# Fitting a nanobody to a DUF6985 domain

A helix-borne tyrosine stands out at this site on the DUF6985 domain-containing protein from Ruminococcus albus, with several side chains of the starting nanobody gathered around it. All structures here are models, and all binding effects are predicted from them, not measured.

Target: MSIVKKNYEYDGAWFGKEKVSFNGRVYEVDVQIDSDDEENIPDDAKEVLTDLLNNMENYSSKVAESILDYYNDRRDELGYSDEENPDYPEVNTAEEILDMVSLIGITVPD

Starting nanobody: QVQLQESGGGLVQPGGSLRLSCAASGLTFFITFMSWYRQAPGKERELVATTSLNLDFPQYADSVKGRFTISRDNAKNTVSLQMNSLKPEDTAVYYCNLFSITVSGTYEYWGQGTQVTVSS

Co-folded model of the target and the binder:
């Protein structure tokens, strides 16, 4: 899989779309590559993005645990830890949280 | 060098509307959650709304549910807060917050804030 410059547009950063597999599903994601180089996408950024796109599925378990922690922390912060709220259900497993999410964007920093 | 820049605050009459915007730069990849917090004079900072640039499950404080809508533009790493039916008790400094989950750890960043004043 290679990053093709013609599929990107420069507008203060490089913007494009890529397909990535995560949690056994394929997503079309918006990609932002931070760079001041208006002529070319930097080679090191291409390497990082290519590695991520090829290996995203391998991160799903660790990422899911972190998402679950964030979800529950924000739920507690909103005051739901002592209340039932059907709009913000309690979620107890990483597998459940992965079913609630859709991957839509990737940013590669400078 | 993650940076967050809020905009859109101002003075508005009760029942009015404002739209806040927060642009993020220097982001890490993987998962980011962007949130709006607010702090009124003499009160603790409180979470108002949260969503994710990479995930789509927004959450709201009960006090703003139905009146505020968080939305995002992942192409520009921008999150917005549409605030309708504004009340004097919504007066506060509103802060953009970014929480990032990466393979190396989690990181939290804050903007400098934008003032919202709801007054007759």
């Amino acid at each position: 899989m290679s990053i093709v410059k013609k599929n990107y547009e420069y507008d203060g950063a490089w913007f494009g779309k890529e397909k990535v597999s995560f949690n056994g599903r394929v997503y079309e994601v918006d990609v932002q590559i931070d760079s001041d180089d208006e002529e070319n996408i930097p080679d090191d950024a291409k390497e990082v993005l290519t590695d991520l796109l090829n290996n995203m599925e391998n991160y799903s378990s660790k990422v899911a645990e972190s998402i679950l922690d964030y979800y529950n922390d924000r739920r507690d912060e909103l005051g739901y830890s002592d209340e039932e709220n059907p709009d913000y259900p309690e979620v107890n497993t990483a597998e459940e949280i992965l079913d609630m999410v859709s991957l839509i964007g990737i940013t590669v920093p400078d | 060098q993650v940076q967050l820049q809020e905009s859109g605050g101002g003075l508005v009459q009760p029942g009015g509307s404002l739209r806040l915007s927060c642009a993020a730069s220097g982001l890490t990849f993987f998962i980011t959650f962007m949130s709006w917090y607010r702090q009124a004079p003499g009160k603790e900072r409180e979470l108002v709304a949260t969503t994710s640039l990479n995930l789509d499950f927004p959450q709201y404080a009960d006090s703003v549910k139905g009146r505020f809508t968080i939305s995002r533009d992942n192409a520009k790493n921008t999150v917005s807060l549409q605030m309708n039916s504004l009340k004097p008790e919504d007066t506060a400094v509103y802060y953009c917050n970014l929480f990032s989950i990466t393979v190396s750890g989690t990181y939290e960043y804050w903007g400098q804030g934008t003032q919202v004043t709801v007054s007759s």

That tyrosine is target Y70. Numbering runs sequentially along each chain, without an antibody scheme. Each variant alters the running best, initially the starting nanobody.

## 1. D56→R and I101→R

Binder D56 (CDR2) has no steady contact, while I101 (CDR3) rests against target S66 and I67. What is the net effect of making both arginine?

Prediction: A net loss in binding. No reliable pose emerges, so contacts cannot explain it, though a charge may suit the surface around target I67 poorly. The starting design stays.

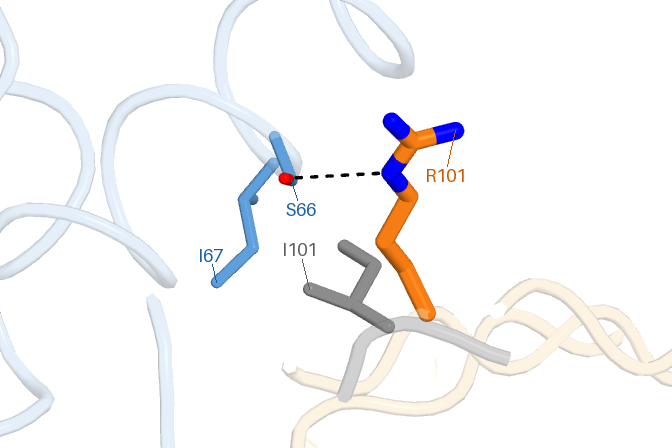
I101→R beside target S66 and I67, with the old side chain gray, the new one orange and target residues blue. Here and below, any dashes link polar atoms that lie close in one sampled model; a bond that most other predictions lack is treated as absent in the text.

## 2. T50→Y

Binder T50 (CDR2) hydrogen-bonds to target Y70. How would a tyrosine fare here?

Prediction: Likely far better, and it becomes the running best. Y50 lies against target Y70 and R74, and binder L55 and F57 gain contacts with target L103 and M100. The broad ring probably outweighs the hydrogen bonds to Y70 lost from binder positions 50 and 35.

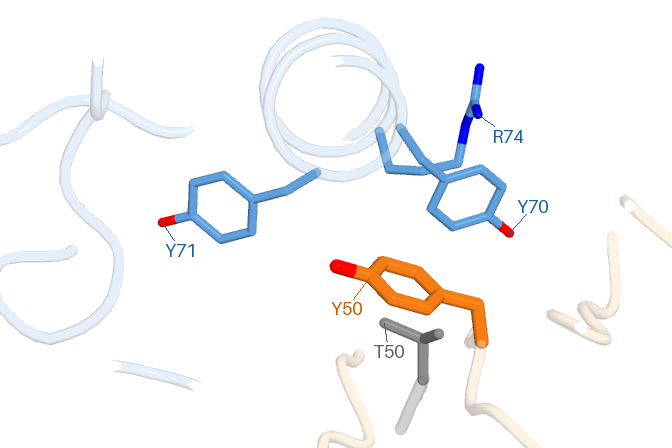
T50→Y with target Y70, Y71 and R74.

## 3. F33→Y and F57→V

Binder F33 (CDR1) meets target Y70, and F57 (CDR2) contacts target Y71, Y88, M100 and V101. Would these replacements be worth keeping?

Prediction: Not especially; binding barely changes, and the running best stands. Y33 still meets Y70, while V57 retains only target V101. The contacts do not explain why so much lost packing costs so little.

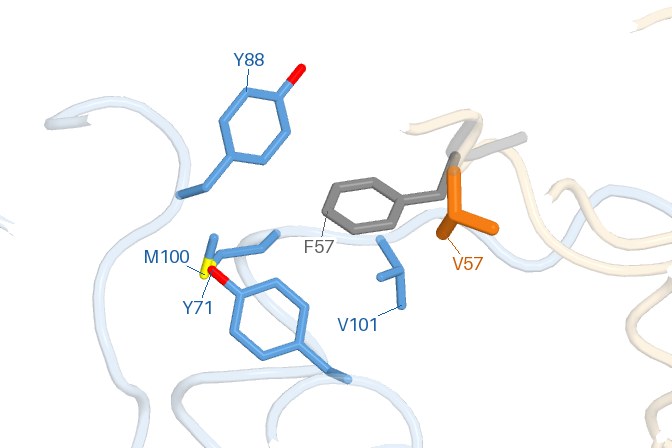
F57→V with target Y71, Y88, M100 and V101.

## 4. Y50→F and I101→L

Binder Y50 contacts target Y70 and R74, and I101 spans target V63, S66 and I67. Should I expect this pair to leave binding intact?

Prediction: It changes greatly for the worse, and the pair is dropped. The pose shifts, F50 trades target Y70 for Y88, and L101 keeps only V63. Either the missing hydroxyl or the altered branching could be responsible.

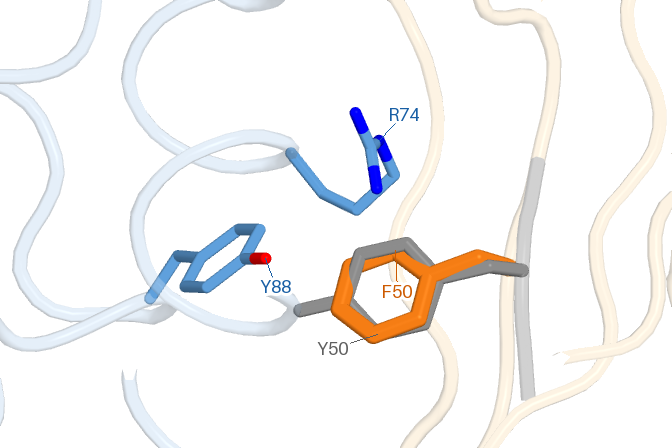
Y50→F near target R74 and Y88, with the old binder laid onto the new pose.

## 5. F33→Y and Y50→W

Binder F33 and Y50 both touch target Y70, and Y50 also reaches R74. What is the net effect of enlarging both?

Prediction: A large loss, so neither is kept. Both rings retain their partners, but hydrogen bonds from binder Y37 to target R74 and binder D62 to target N85 disappear. Since F33→Y was tolerated in variant 3, the bulky tryptophan is the likelier cause.

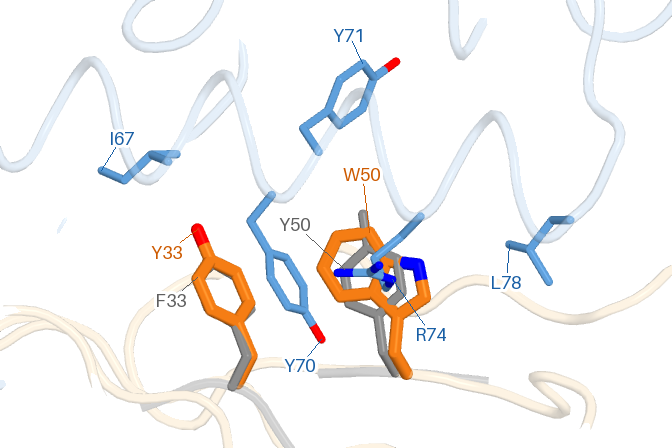
Y50→W and F33→Y with target I67, Y70, Y71, R74 and L78.

## 6. F33→L and F99→Y

Binder F33 and F99 (CDR3) both press on target Y70. How would this variant fare against the running best?

Prediction: Likely far worse, and it is set aside. Both new residues still reach Y70, but binder F57 loses target M100 and binder D62 loses its bond to target N85. The local contacts offer no clear explanation.

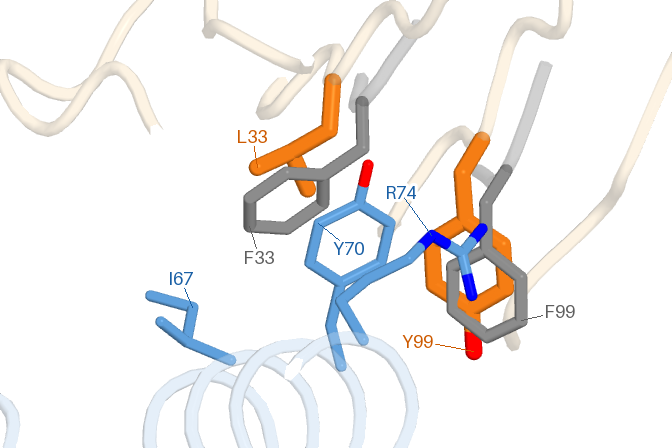
F33→L and F99→Y with target I67, Y70 and R74.

## 7. L27→R and T102→S

Binder L27 (CDR1) only grazes target P109, as T102 (CDR3) does target V63. Are these replacements worth adopting?

Prediction: Yes, binding improves, giving a new running best. R27 settles against P109, while S102 remains peripheral. Binder F30 gains packing with target I106 and a backbone bond with T107, and binder I31 reaches target L103. A better-seated CDR1 may explain the gain, though neither replacement is isolated.

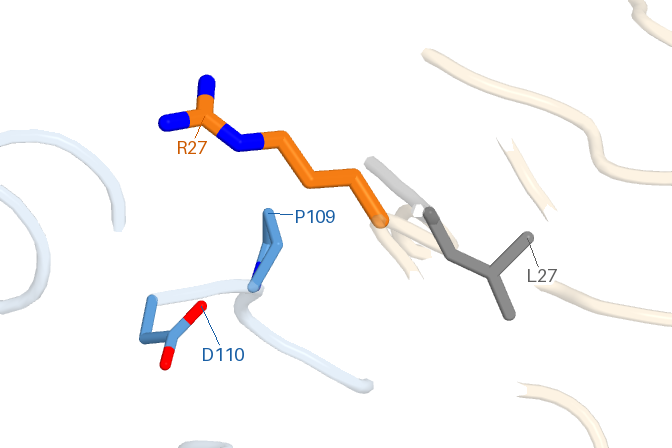
L27→R with target P109 and D110.

## 8. I101→V

Binder I101 covers target V63, S66 and I67. Should I expect valine to preserve binding or change it?

Prediction: A marked change for the worse, so isoleucine stays. Valine keeps V63 and S66 but loses I67, and binder N54 loses its hydrogen bond to target T107. Isoleucine's extra carbon probably completes the fit against this helix.

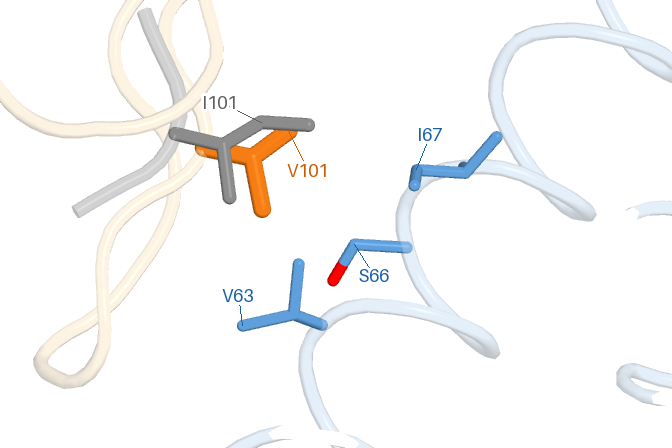
I101→V with target V63, S66 and I67.

## 9. S35→T

Binder S35 (CDR1) just brushes target Y70. What is the net effect of threonine?

Prediction: A large loss, so serine stays. T35 gains a hydrogen bond to Y70, but binder I31, N54 and L55 lose contacts with target L103, T107 and V101, respectively. The added methyl may nudge the loops out of place.

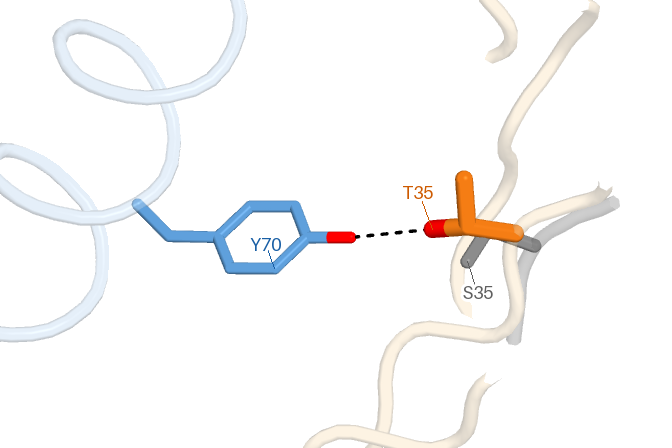
S35→T with target Y70.

## 10. F30→L and V103→A

Binder F30 (CDR1) nestles among target F22, L52, M56, V63 and I106, with a backbone bond to T107. Binder V103 (CDR3) touches target Y59. How would two smaller side chains fare?

Prediction: Likely far worse, and the running best holds. L30 keeps only L52, M56 and V63, while A103 still meets Y59. Reduced hydrophobic coverage at either position could be the cause.

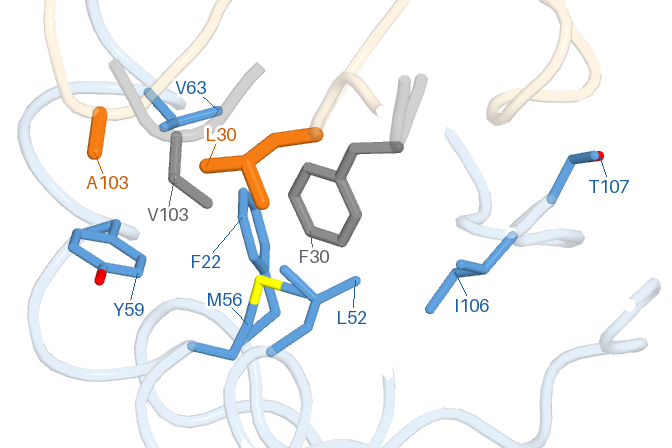
F30→L and V103→A with target F22, L52, M56, Y59, V63, I106 and T107.

## 11. F30→L and E108→D

Binder F30 occupies that same hydrophobic patch, and E108 (CDR3) has no lasting contact. Would this pair be worth keeping?

Prediction: Yes, binding improves, and it becomes the running best. L30 contacts target L52 and I106 and keeps the T107 backbone bond, while D108 stays unengaged. Binder R27 and F29 leave target P109, but binder T28 now touches target D34 and bonds to the backbone of V108 and D110. That network may explain the gain. Leucine is evidently acceptable here, casting suspicion on V103→A in variant 10.

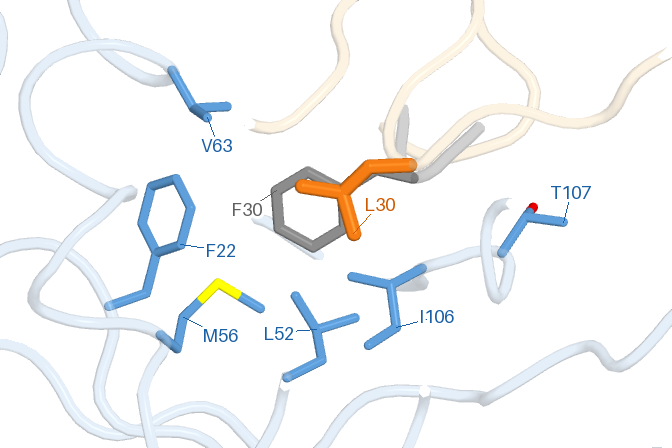
F30→L with target F22, L52, M56, V63, I106 and T107.

## 12. S35→T and L55→S

Binder S35 skims target Y70, and L55 (CDR2) sits against target I67, V101 and L103. Should I expect binding to survive unchanged?

Prediction: It worsens sharply, and both are discarded. T35 again bonds to Y70, but S55 has no steady partner, the pose shifts and binder T28 loses its network. Serine probably suits this greasy patch poorly, although S35→T was already costly alone.

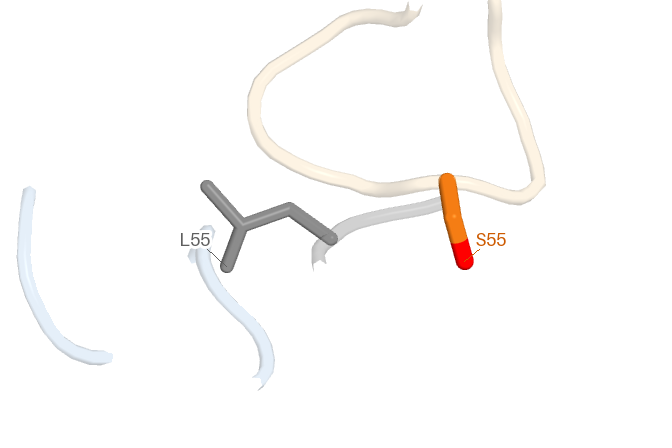
L55→S with the old binder laid onto the new pose and no target residue close enough to draw.

## 13. F99→W and I101→T

Binder F99 leans on target Y70, and I101 on target V63, S66 and I67. What is this variant's net effect?

Prediction: A large loss, leaving the running best in place. W99 adds S66, but T101 keeps only S66, and binder T28's network is lost. A short, polar residue at 101 plausibly covers too little, though tryptophan may contribute.

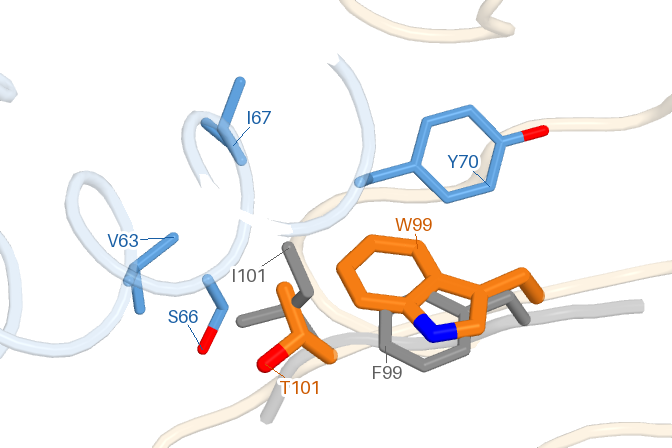
I101→T and F99→W with target V63, S66, I67 and Y70.

## 14. T28→A and I31→V

In CDR1, binder T28 contacts target D34 and bonds with V108 and D110, while I31 lightly touches target V63, L103 and G105. How would trimming both fare?

Prediction: Likely far worse, so neither is adopted. V31 reaches target I67, but A28 merely grazes target T107, and binder L30 loses its backbone bond there. Removing threonine's hydroxyl may release the loop.

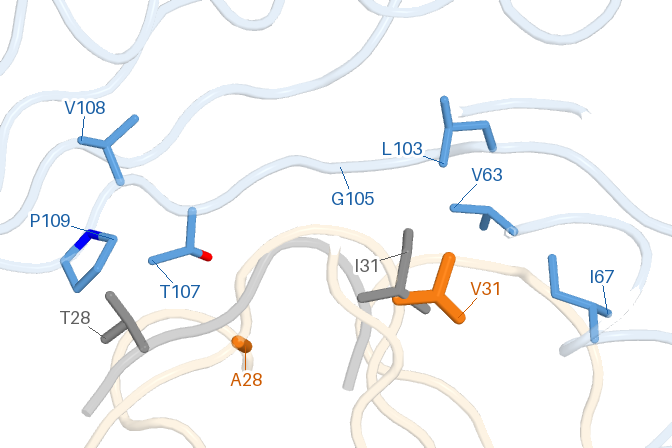
T28→A and I31→V with target V63, I67, L103, G105, T107, V108 and P109.

## 15. R27→N and I101→Q

Binder R27 now scarcely reaches target D110, while I101 still spans target V63, S66 and I67. Would two amides be worth keeping?

Prediction: No, binding declines steeply. N27 hydrogen-bonds to target D34 and Q101 to S66, but position 101 loses V63 and I67, and binder T28 loses its network. The new bonds apparently cannot compensate.

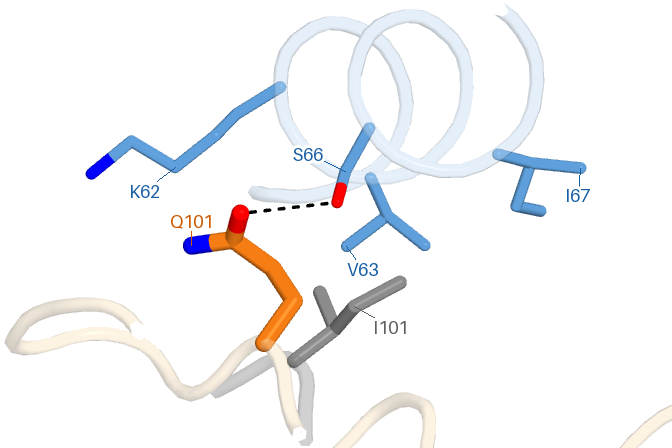
I101→Q with target K62, V63, S66 and I67.

## 16. Y50→V

Binder Y50 lies against target Y70 and R74. Should I expect valine to leave binding intact?

Prediction: Binding becomes much worse, so tyrosine stays. V50 touches Y70 but misses R74, and binder T28's network disappears. Like the original threonine, valine seems too short to bridge both.

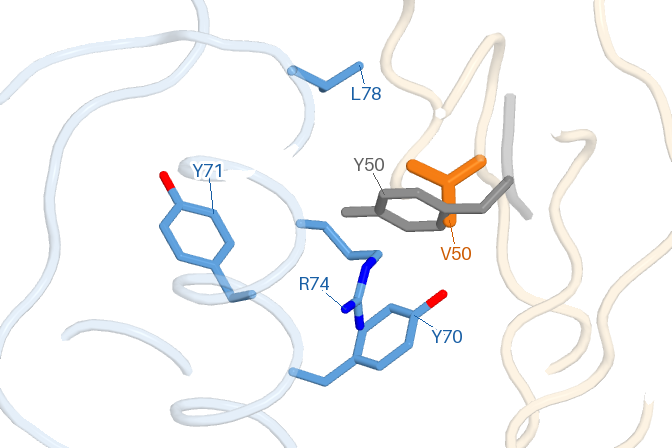
Y50→V with target Y70, Y71, R74 and L78.

## What this target wants

The overall best is variant 11, carrying L27→R, F30→L, T50→Y, T102→S and E108→D. It is predicted to bind far better than the start, with a confidently modelled interface.

Final nanobody: QVQLQESGGGLVQPGGSLRLSCAASGRTFLITFMSWYRQAPGKERELVAYTSLNLDFPQYADSVKGRFTISRDNAKNTVSLQMNSLKPEDTAVYYCNLFSISVSGTYDYWGQGTQVTVSS

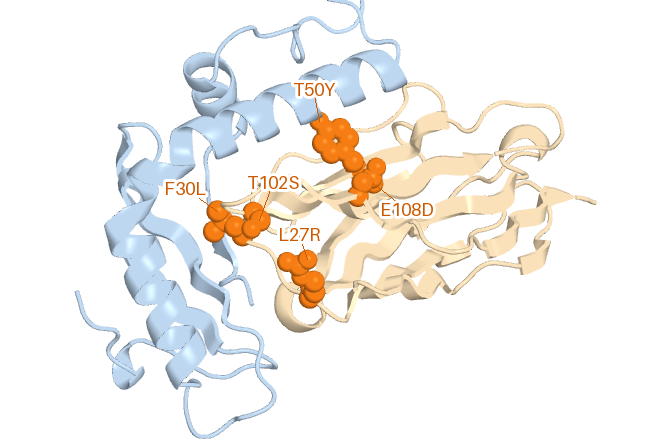
The final complex, with the target pale blue, the binder pale orange and side chains that differ from the start as orange spheres.

The predictions favor tyrosine at binder position 50, bridging target Y70 and R74, and isoleucine at 101, spanning target V63, S66 and I67. Single replacements support both, along with serine over threonine at 35.

Paired replacements suggest, less firmly, keeping aromatic rings at binder 33 and 99 against target Y70, and hydrophobic side chains at 30, 55 and 103. They also favor binder T28, whose hydroxyl can bond to the target's backbone around V108 and D110. Binder 57 appears more forgiving.

The modelled results argue against shrinking binder 50 or 101, making 101 polar or charged, and accepting a new hydrogen bond at the expense of established packing.